The problem at this site was how to grip a largely polar surface, where acidic, basic and amide side chains, all comfortable in water, lay among a few hydrophobic ones on helices and loops. The target was a cytochrome c domain-containing protein from Campylobacterales, and the binder was a nanobody. All structures and outcomes here were predicted by computer, with no experimental testing.

Target sequence: MRTFYATVALTLLTASSMLNAATYKGQKIYIETCKECHGGGQALAASKKQRIWAKMMDNQGEKLAQIHLNSKKADASWPYFNSKTYTKNAKHLEDFLVEYAADSGNVPACN

Starting nanobody: QVQLQESGGGLVQAGGSLRLSCAASGNISSINSMGWYRQAPGKERELVASISRSGITLYADSVKGRFTISRDNAKNTVYLQMNSLKPEDTAVYYCAALLKGYLFVPRGTSDEDLYWGQGTQVTVSS

Computed backbone of the complex, before any changes:
């Protein structure tokens, strides 16, 4: 445990860089597909805890899709949630939402 | 390589009930979600109900509270329990199955990646 301070500092820098890259992909998907209706993605992500987002995004985002597909007010989103694009991107979207969740401790840089 | 066979259609009085069944056969390992569509004369085929592999359901607004979709994955069969039937429910009901990569059968009329049954007539008299 004593040899870890330099490694921890280096991994924090690389981990932060890697987390930003992974978060960037999910945030980009959000901007392209969700932002028009929901506004800022980091603010939306901060509205729920990590566990709630993880549960909602289980099984390739099945619950999130159900919520939208059951709402007539969300009918503009139905082609997306019926698509392979959604299931392909669900994990990336989850990574973004969990990263900026209410209990994540992260401070959003931007949407 | 997937065959879908519907059964259970027929003539019923308004307020009555019917239960539709759809059995899948063939390359059933490729199926992820199943659902029911209906098509009345002169109208587009519309989604009635969908059920995911995990059993999560969707319904058209016009049937919510009256129709129940269920699935028996061991029998590769989907059911549609139709209660409180109305004359406007008169249509040919089609079973549909969707391949892996999708969560639910689509709400639109797209035929992409869908297998269809032959249809079963439901007629609701007033």
């Amino acid at each position: 445990m004593r040899t870890f301070y330099a490694t921890v500092a280096l991994t924090l820098l690389t981990a932060s860089s890697m987390l930003n890259a992974a978060t960037y992909k999910g945030q980009k998907i959000y901007i392209e597909t969700c932002k028009e209706c929901h506004g800022g993605g980091q603010a939306l992500a901060a509205s729920k805890k990590q566990r709630i987002w993880a549960k909602m995004m289980d099984n390739q985002g099945e619950k999130l899709a159900q919520i939208h597909l059951n709402s007539k007010k969300a009918d503009a989103s139905w082609p997306y949630f019926n698509s392979k694009t959604y299931t392909k991107n669900a994990k990336h979207l989850e990574d973004f939402l969990v990263e900026y969740a209410a209990d994540s401790g992260n401070v959003p840089a931007c949407n | 390589q997937v065959q879908l066979q519907e059964s259970g259609g027929g003539l019923v009085q308004a307020g009555g009930s019917l239960r539709l069944s759809c059995a899948a056969s063939g390359n059933i390992s490729s199926i992820n979600s199943m659902g029911w569509y209906r098509q009345a004369p002169g109208k587009e085929r519309e989604l009635v109900a969908s059920i995911s592999r995990s059993g999560i359901t969707l319904y058209a607004d016009s049937v919510k509270g009256r129709f129940t979709i269920s699935r028996d994955n061991a029998k590769n069969t989907v059911y549609l329990q139709m209660n409180s039937l109305k004359p406007e429910d008169t249509a040919v009901y089609y079973c549909a199955a969707l391949l892996k990569g999708y969560l639910f059968v689509p709400r639109g009329t797209s035929d992409e990646d869908l297998y269809w049954g032959q249809g079963t007539q439901v007629t609701v008299s007033s």

Numbering runs sequentially along each chain, not by an antibody scheme. Each trial mutated the incumbent, meaning the best design so far, and was judged against it.

Trial 1 made F104V in the binder's CDR3, where Phe104 had rested against the target's helical Glu62, Gln66 and Leu69. Due to F104V, the predicted interaction was undermined. The variant found no reliable binding position, perhaps because a short, branched valine could not cover the surface that the ring had spanned.

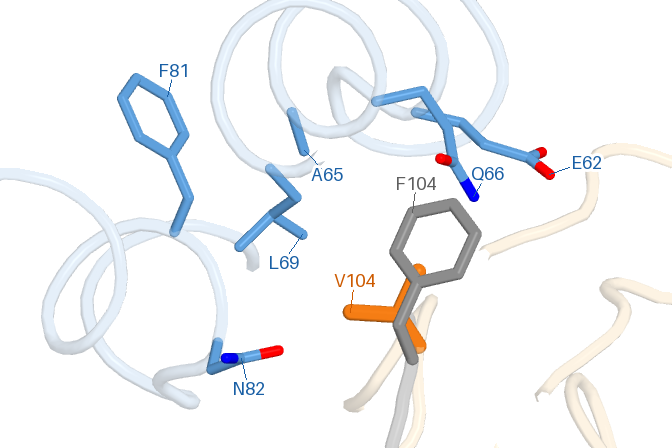
F104V near target Glu62, Gln66 and Leu69, with the old side chain gray, the new one orange and target residues blue. These views use one predicted model apiece and draw its polar contacts as dashes; some don't hold up in repeat predictions, and the text doesn't count them.

Trial 2 combined S52T, L58I and Y59W in CDR2. Ser52 had hydrogen-bonded to the target's Glu62, Leu58 had lain against Gln66 and Leu69, and Tyr59 had grazed Asn70. The predicted binding call was an improvement, making this the incumbent. Thr52 kept the hydrogen bond and added packing on Glu62, Ile58 extended its contacts to Asn70, and Trp59 leaned on Asn70 and bonded to it through the backbone. The binder's Thr57 also gained a backbone bond to Asn70, while Phe104 traded Glu62 for Ala65. A closer fit along the helix probably helped, though no single mutation could be credited.

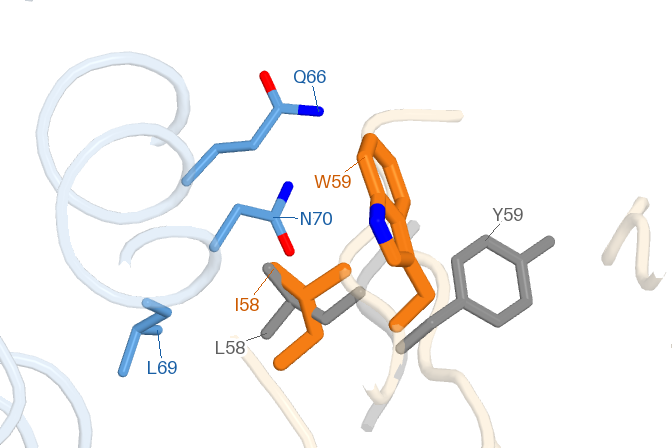
L58I and Y59W beside target Gln66, Leu69 and Asn70.

Trial 3 brought together T52M, I58E and P106I. Thr52 had engaged the target's Glu62, Ile58 had covered Gln66, Leu69 and Asn70, and CDR3's Pro106 had only brushed Asn82. Binding-wise, the variant was predicted to be severely impaired. No trustworthy complex emerged. Losing a hydroxyl beside Glu62 and putting a charge against Leu69 were both plausible causes.

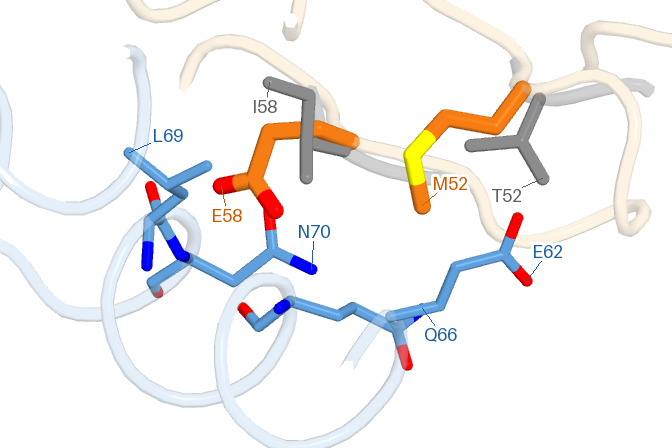
I58E and T52M, laid onto the earlier design's pose, near target Glu62, Gln66, Leu69 and Asn70.

Trial 4 tried G101S in CDR3, where the glycine backbone had hydrogen-bonded to the target's Thr87. The binder bearing G101S was predicted to stick about as well as the incumbent, which stayed. Ser101 preserved that bond and touched Lys84, suggesting room for a small side chain but little reward for one.

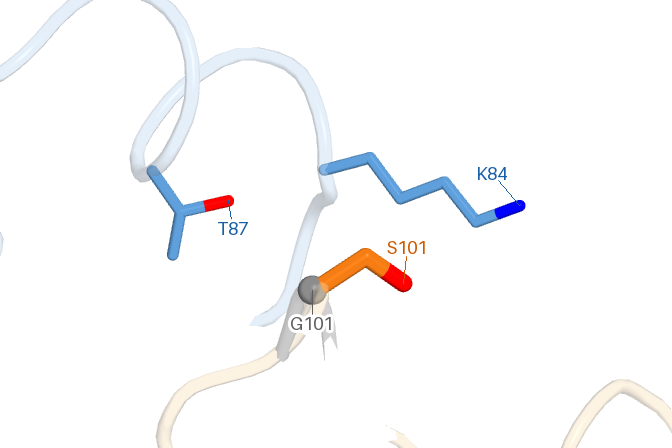
G101S beside target Lys84 and Thr87.

Trial 5 made P106S, replacing the proline at the fringe of the target's Asn82. With P106S, the modelled interaction was essentially undisturbed, and the mutation was not kept. Ser106 hydrogen-bonded to Asn82, but such a bond may merely have replaced one with water.

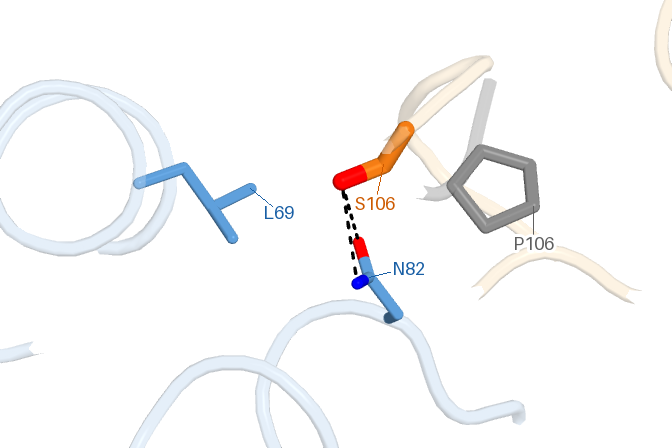
P106S near target Leu69 and Asn82.

Trial 6 introduced T57D in CDR2. Thr57 had bonded to the target's Gln66 and Asn70 through its backbone. The computed binding call favored the variant, which became the incumbent. Asp57 retained those bonds and added a side-chain hydrogen bond to Gln66. A carboxylate is a good acceptor for a glutamine's amide hydrogens, which likely contributed.

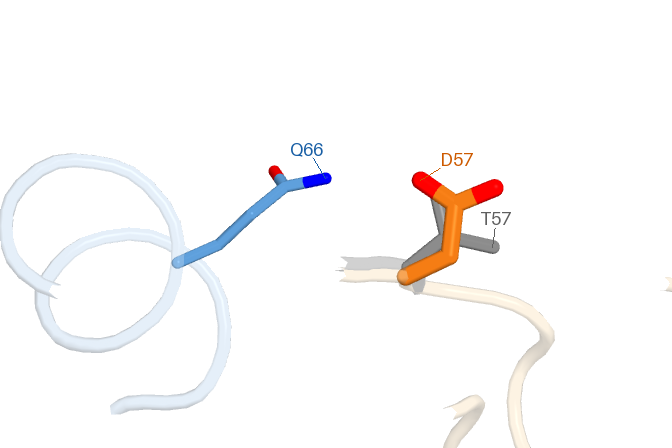
T57D beside target Gln66.

Trial 7 was T52Y, at the threonine that had both bonded to and packed against the target's Glu62. In predicted binding, the T52Y variant was badly impaired. It had no dependable docked position. Tyrosine carries its hydroxyl at the far end of a bulky ring, so together with the earlier methionine variant this suggested a spot with little room.

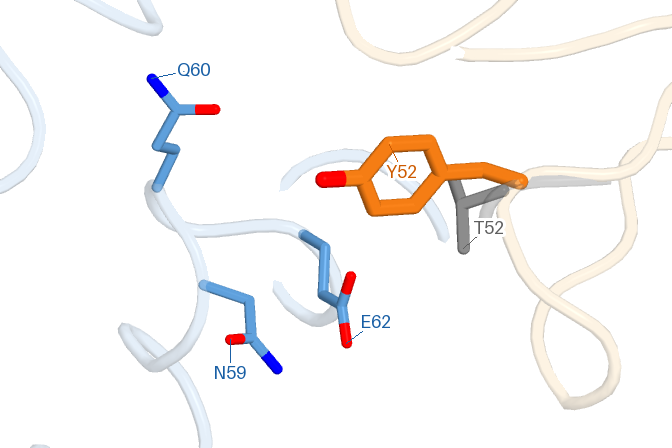
T52Y near target Asn59, Gln60 and Glu62.

Trial 8 made S54D in CDR2, where Ser54 had also hydrogen-bonded to the target's Glu62. The binder bearing S54D was expected to stick less well than the incumbent. Asp54 bonded to the target's Asn59 instead, and its negative charge sat close to that of Glu62. Swapping a hydrogen-bond donor for a repelling group probably cost more than the new bond returned.

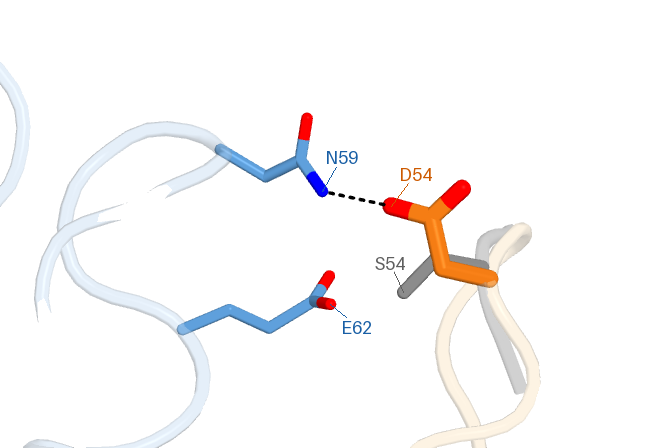
S54D beside target Asn59 and Glu62.

Trial 9 tested Y102D in CDR3, whose tyrosine had lain across the target's Ser83 and Lys84. Due to Y102D, the computed interaction was weakened. Asp102 still touched Lys84, but formed no salt bridge and lost Ser83. Broad coverage by the ring apparently mattered more than an opposite charge near the lysine.

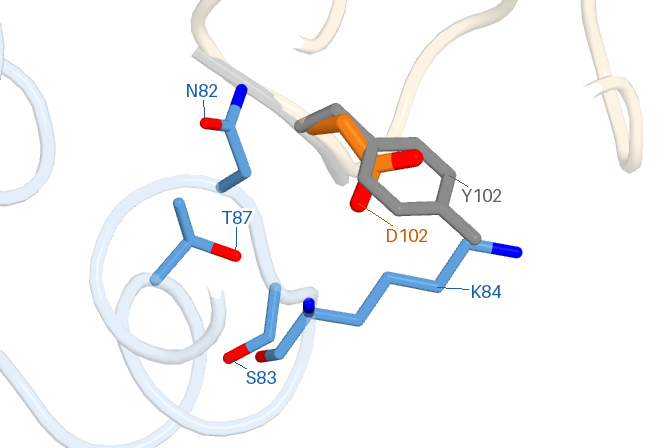
Y102D near target Asn82, Ser83, Lys84 and Thr87.

Trial 10 made F104L, with Phe104 by then seated on the target's Ala65, Gln66 and Leu69. The predicted binding call went against the variant. Leu104 held no stable contact, and its neighbors loosened too: Tyr102 left Ser83, Leu103 left Tyr86, and Arg107 lost its hydrogen bond to the Leu69 backbone. As with valine, hydrophobicity alone seemed insufficient, and the flat ring may have been bracing the whole loop.

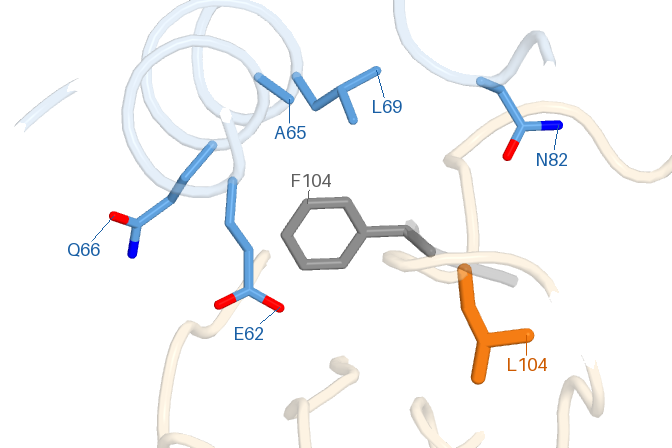
F104L near target Glu62, Ala65, Gln66 and Leu69.

Trial 11 combined Y102R, F104L and P106Y, replacing the ring on the target's Ser83 and Lys84, the ring on Ala65, Gln66 and Leu69, and the proline skimming Asn82. Binding-wise, the modelled variant was impaired. Arg102 touched only Lys84, and neither Leu104 nor Tyr106 made lasting contact. The binder's Val105 reached Leu69 and its Glu112 formed a salt bridge with Lys84, but Gly101 lost its bond to Thr87 and Leu103 came off Glu62 and Tyr86. F104L had been unfavorable alone, so the share of the other mutations was unclear.

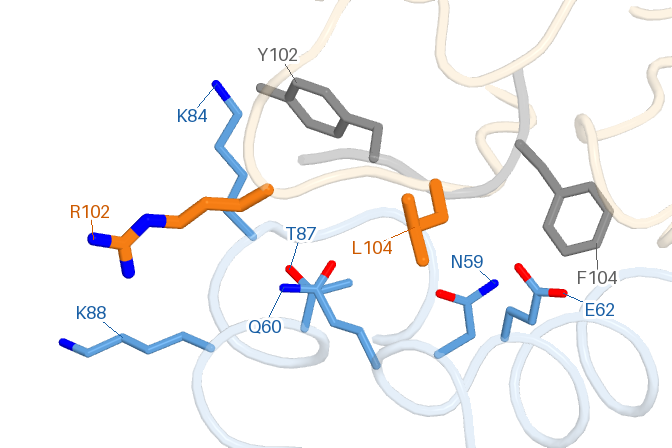
Y102R and F104L, with the old binder laid onto the new pose, near target Glu62, Lys84 and Thr87.

Trial 12 joined D57S, L103D and F104M. Asp57 had bonded to the target's Gln66 and Asn70, CDR3's Leu103 had nestled against Glu62, Tyr86 and Thr87, and Phe104 had covered Ala65, Gln66 and Leu69. The binder bearing these mutations was predicted to stick far worse than the incumbent. Its placement was too uncertain to read contacts from. A carboxylate near Glu62, loss of the ring and loss of the aspartate could each have contributed.

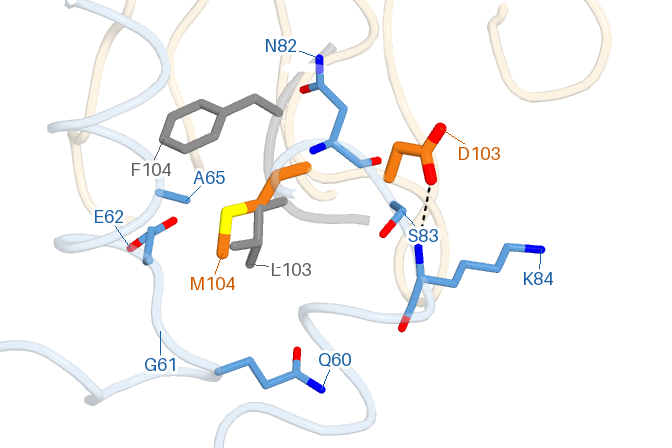
F104M and L103D near target Gln60, Glu62, Ala65 and Asn82.

Trial 13 returned to the tyrosine over the target's Ser83 and Lys84 with Y102Q. Due to this mutation, the predicted interaction was undermined. Gln102 kept only Lys84, although the binder's Phe104 gained a backbone bond to Asn82. Acidic, basic and neutral replacements had now all lost Ser83, pointing to the ring's shape more than to charge.

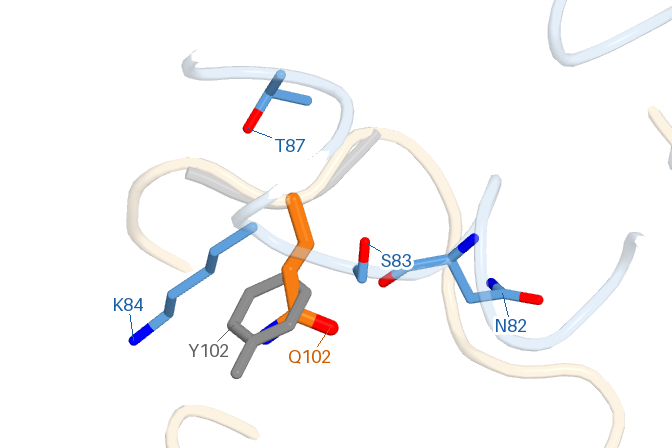
Y102Q near target Asn82, Ser83, Lys84 and Thr87.

Trial 14 combined I56Y, D57F and L103F. CDR2's Ile56 had touched the target's Gln66, Asp57 had bonded to Gln66 and Asn70, and Leu103 had contacted Glu62, Tyr86 and Thr87. The computed binding call was far weaker than for the incumbent. Tyr56 spread onto Glu62 and Lys63, but Phe57 kept only the backbone bonds and Phe103 lost Tyr86 and Thr87. The added bulk seemingly did not repay those losses, though the mutations could not be judged separately.

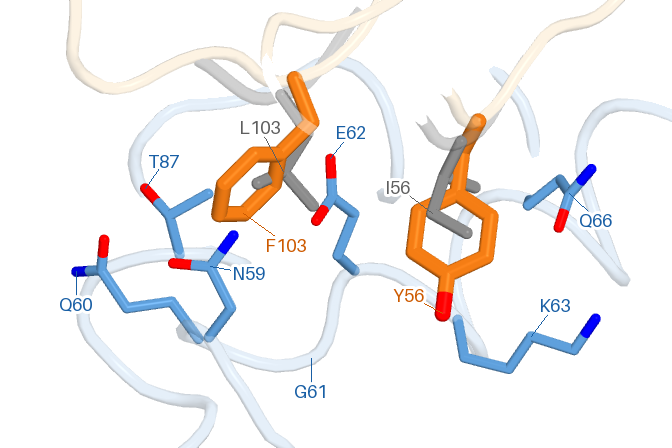
L103F and I56Y near target Glu62, Lys63, Gln66 and Thr87.

Trial 15 made D57E, lengthening the side chain that had hydrogen-bonded to the target's Gln66. Binding-wise, D57E was predicted to be impaired. The backbone bonds to Gln66 and Asn70 survived, but the side-chain bond did not. With the charge unchanged, the extra methylene probably misplaced the carboxylate.

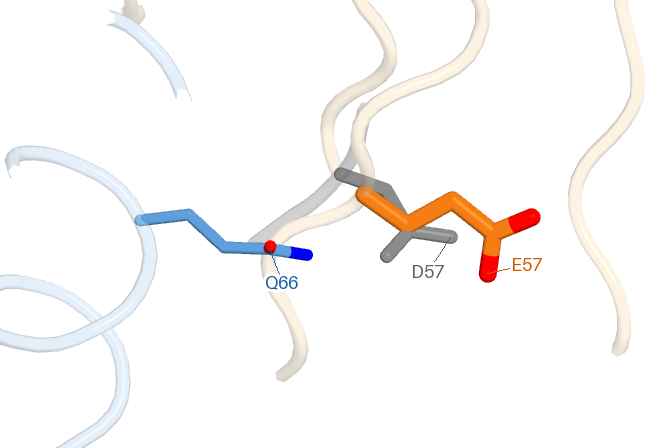
D57E beside target Gln66.

Trial 16 introduced S33A in CDR1, where Ser33 had made no persistent contact with the target. The binder bearing S33A was predicted to stick better than the incumbent, and replaced it. Ala33 made no persistent contact either, but the binder's Arg107 gained a backbone hydrogen bond to Asn82. An indirect effect on CDR3 was possible, though the contacts did not establish a cause.

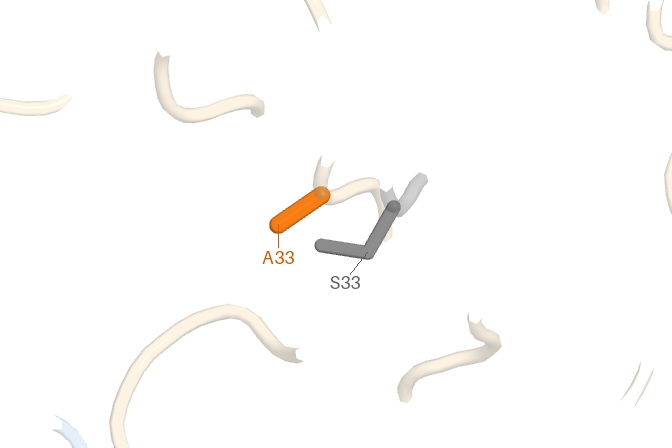
S33A, with no target residue close enough to be drawn.

Trial 17 placed F104R at the ring that had covered the target's Ala65, Gln66 and Leu69. Due to F104R, the modelled interaction was severely undermined. The binder shifted, and Arg104 lay against Leu69 and Trp78 and bonded to the Leu69 backbone. Asp57 regained its side-chain bond to Gln66, but Ile58 left Gln66, Gly101 lost its bond to Thr87, and Tyr102 left Ser83. The long, charged side chain apparently could not hold the loops as the ring had.

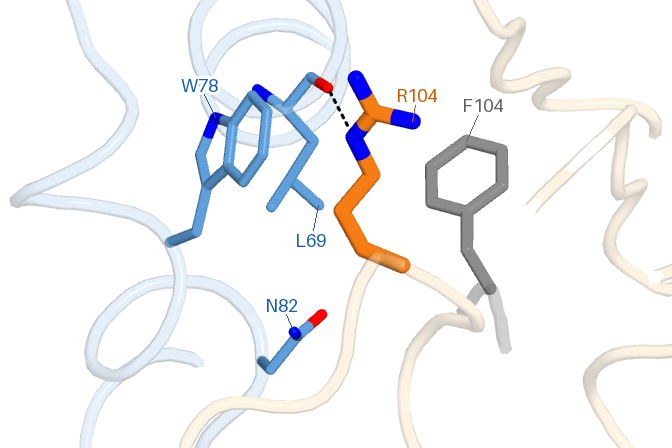
F104R, with the old binder laid onto the new pose, near target Leu69, Trp78 and Asn82.

Trial 18 made I58Y, where Ile58 had fitted against the target's Gln66, Leu69 and Asn70. The predicted binding call was much worse than for the incumbent. No credible complex was obtained, perhaps because a position that accepted leucine and isoleucine could not fit a large ring.

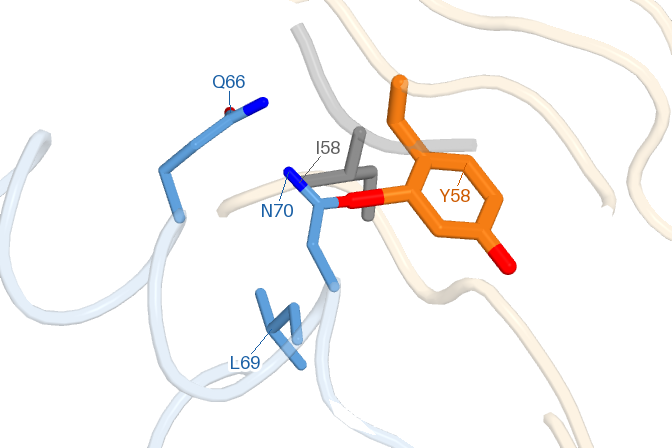
I58Y beside target Gln66, Leu69 and Asn70.

The best design overall came from trial 16 and carried S33A, S52T, T57D, L58I and Y59W. It was predicted to bind far better than the starting nanobody, with a confidently modelled interface.

Final nanobody: QVQLQESGGGLVQAGGSLRLSCAASGNISSINAMGWYRQAPGKERELVASITRSGIDIWADSVKGRFTISRDNAKNTVYLQMNSLKPEDTAVYYCAALLKGYLFVPRGTSDEDLYWGQGTQVTVSS

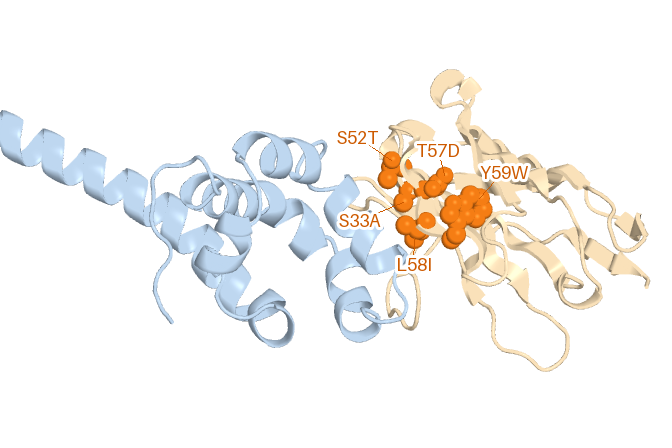
The final complex, with the target pale blue, the binder pale orange and side chains that differ from the start as orange spheres.

In CDR2, the predictions favored small hydroxyl side chains at binder positions 52 and 54 for the target's Glu62, and a compact aliphatic residue at 58 against Gln66, Leu69 and Asn70, beside Ile56. Aspartate was preferred at 57, although its side-chain bond to Gln66 was absent from the final model. The backbones of Asp57 and Trp59 held Asn70, with the tryptophan's own contribution never isolated.

In CDR3, they favored keeping Phe104 on Ala65, Gln66 and Leu69, and Tyr102 across Ser83 and Lys84. Leu103 against Tyr86 and Thr87, and Arg107 against Leu69, Trp78 and Asn82, completed the interface, though neither was mutated alone. Positions 101 and 106 tolerated serine, and alanine was preferred at 33 in CDR1. The changes to avoid, by these predictions, were bulk at 52 or 58, an acid at 54 facing Glu62, a longer acid at 57, and removal of the aromatic ring at 102 or 104.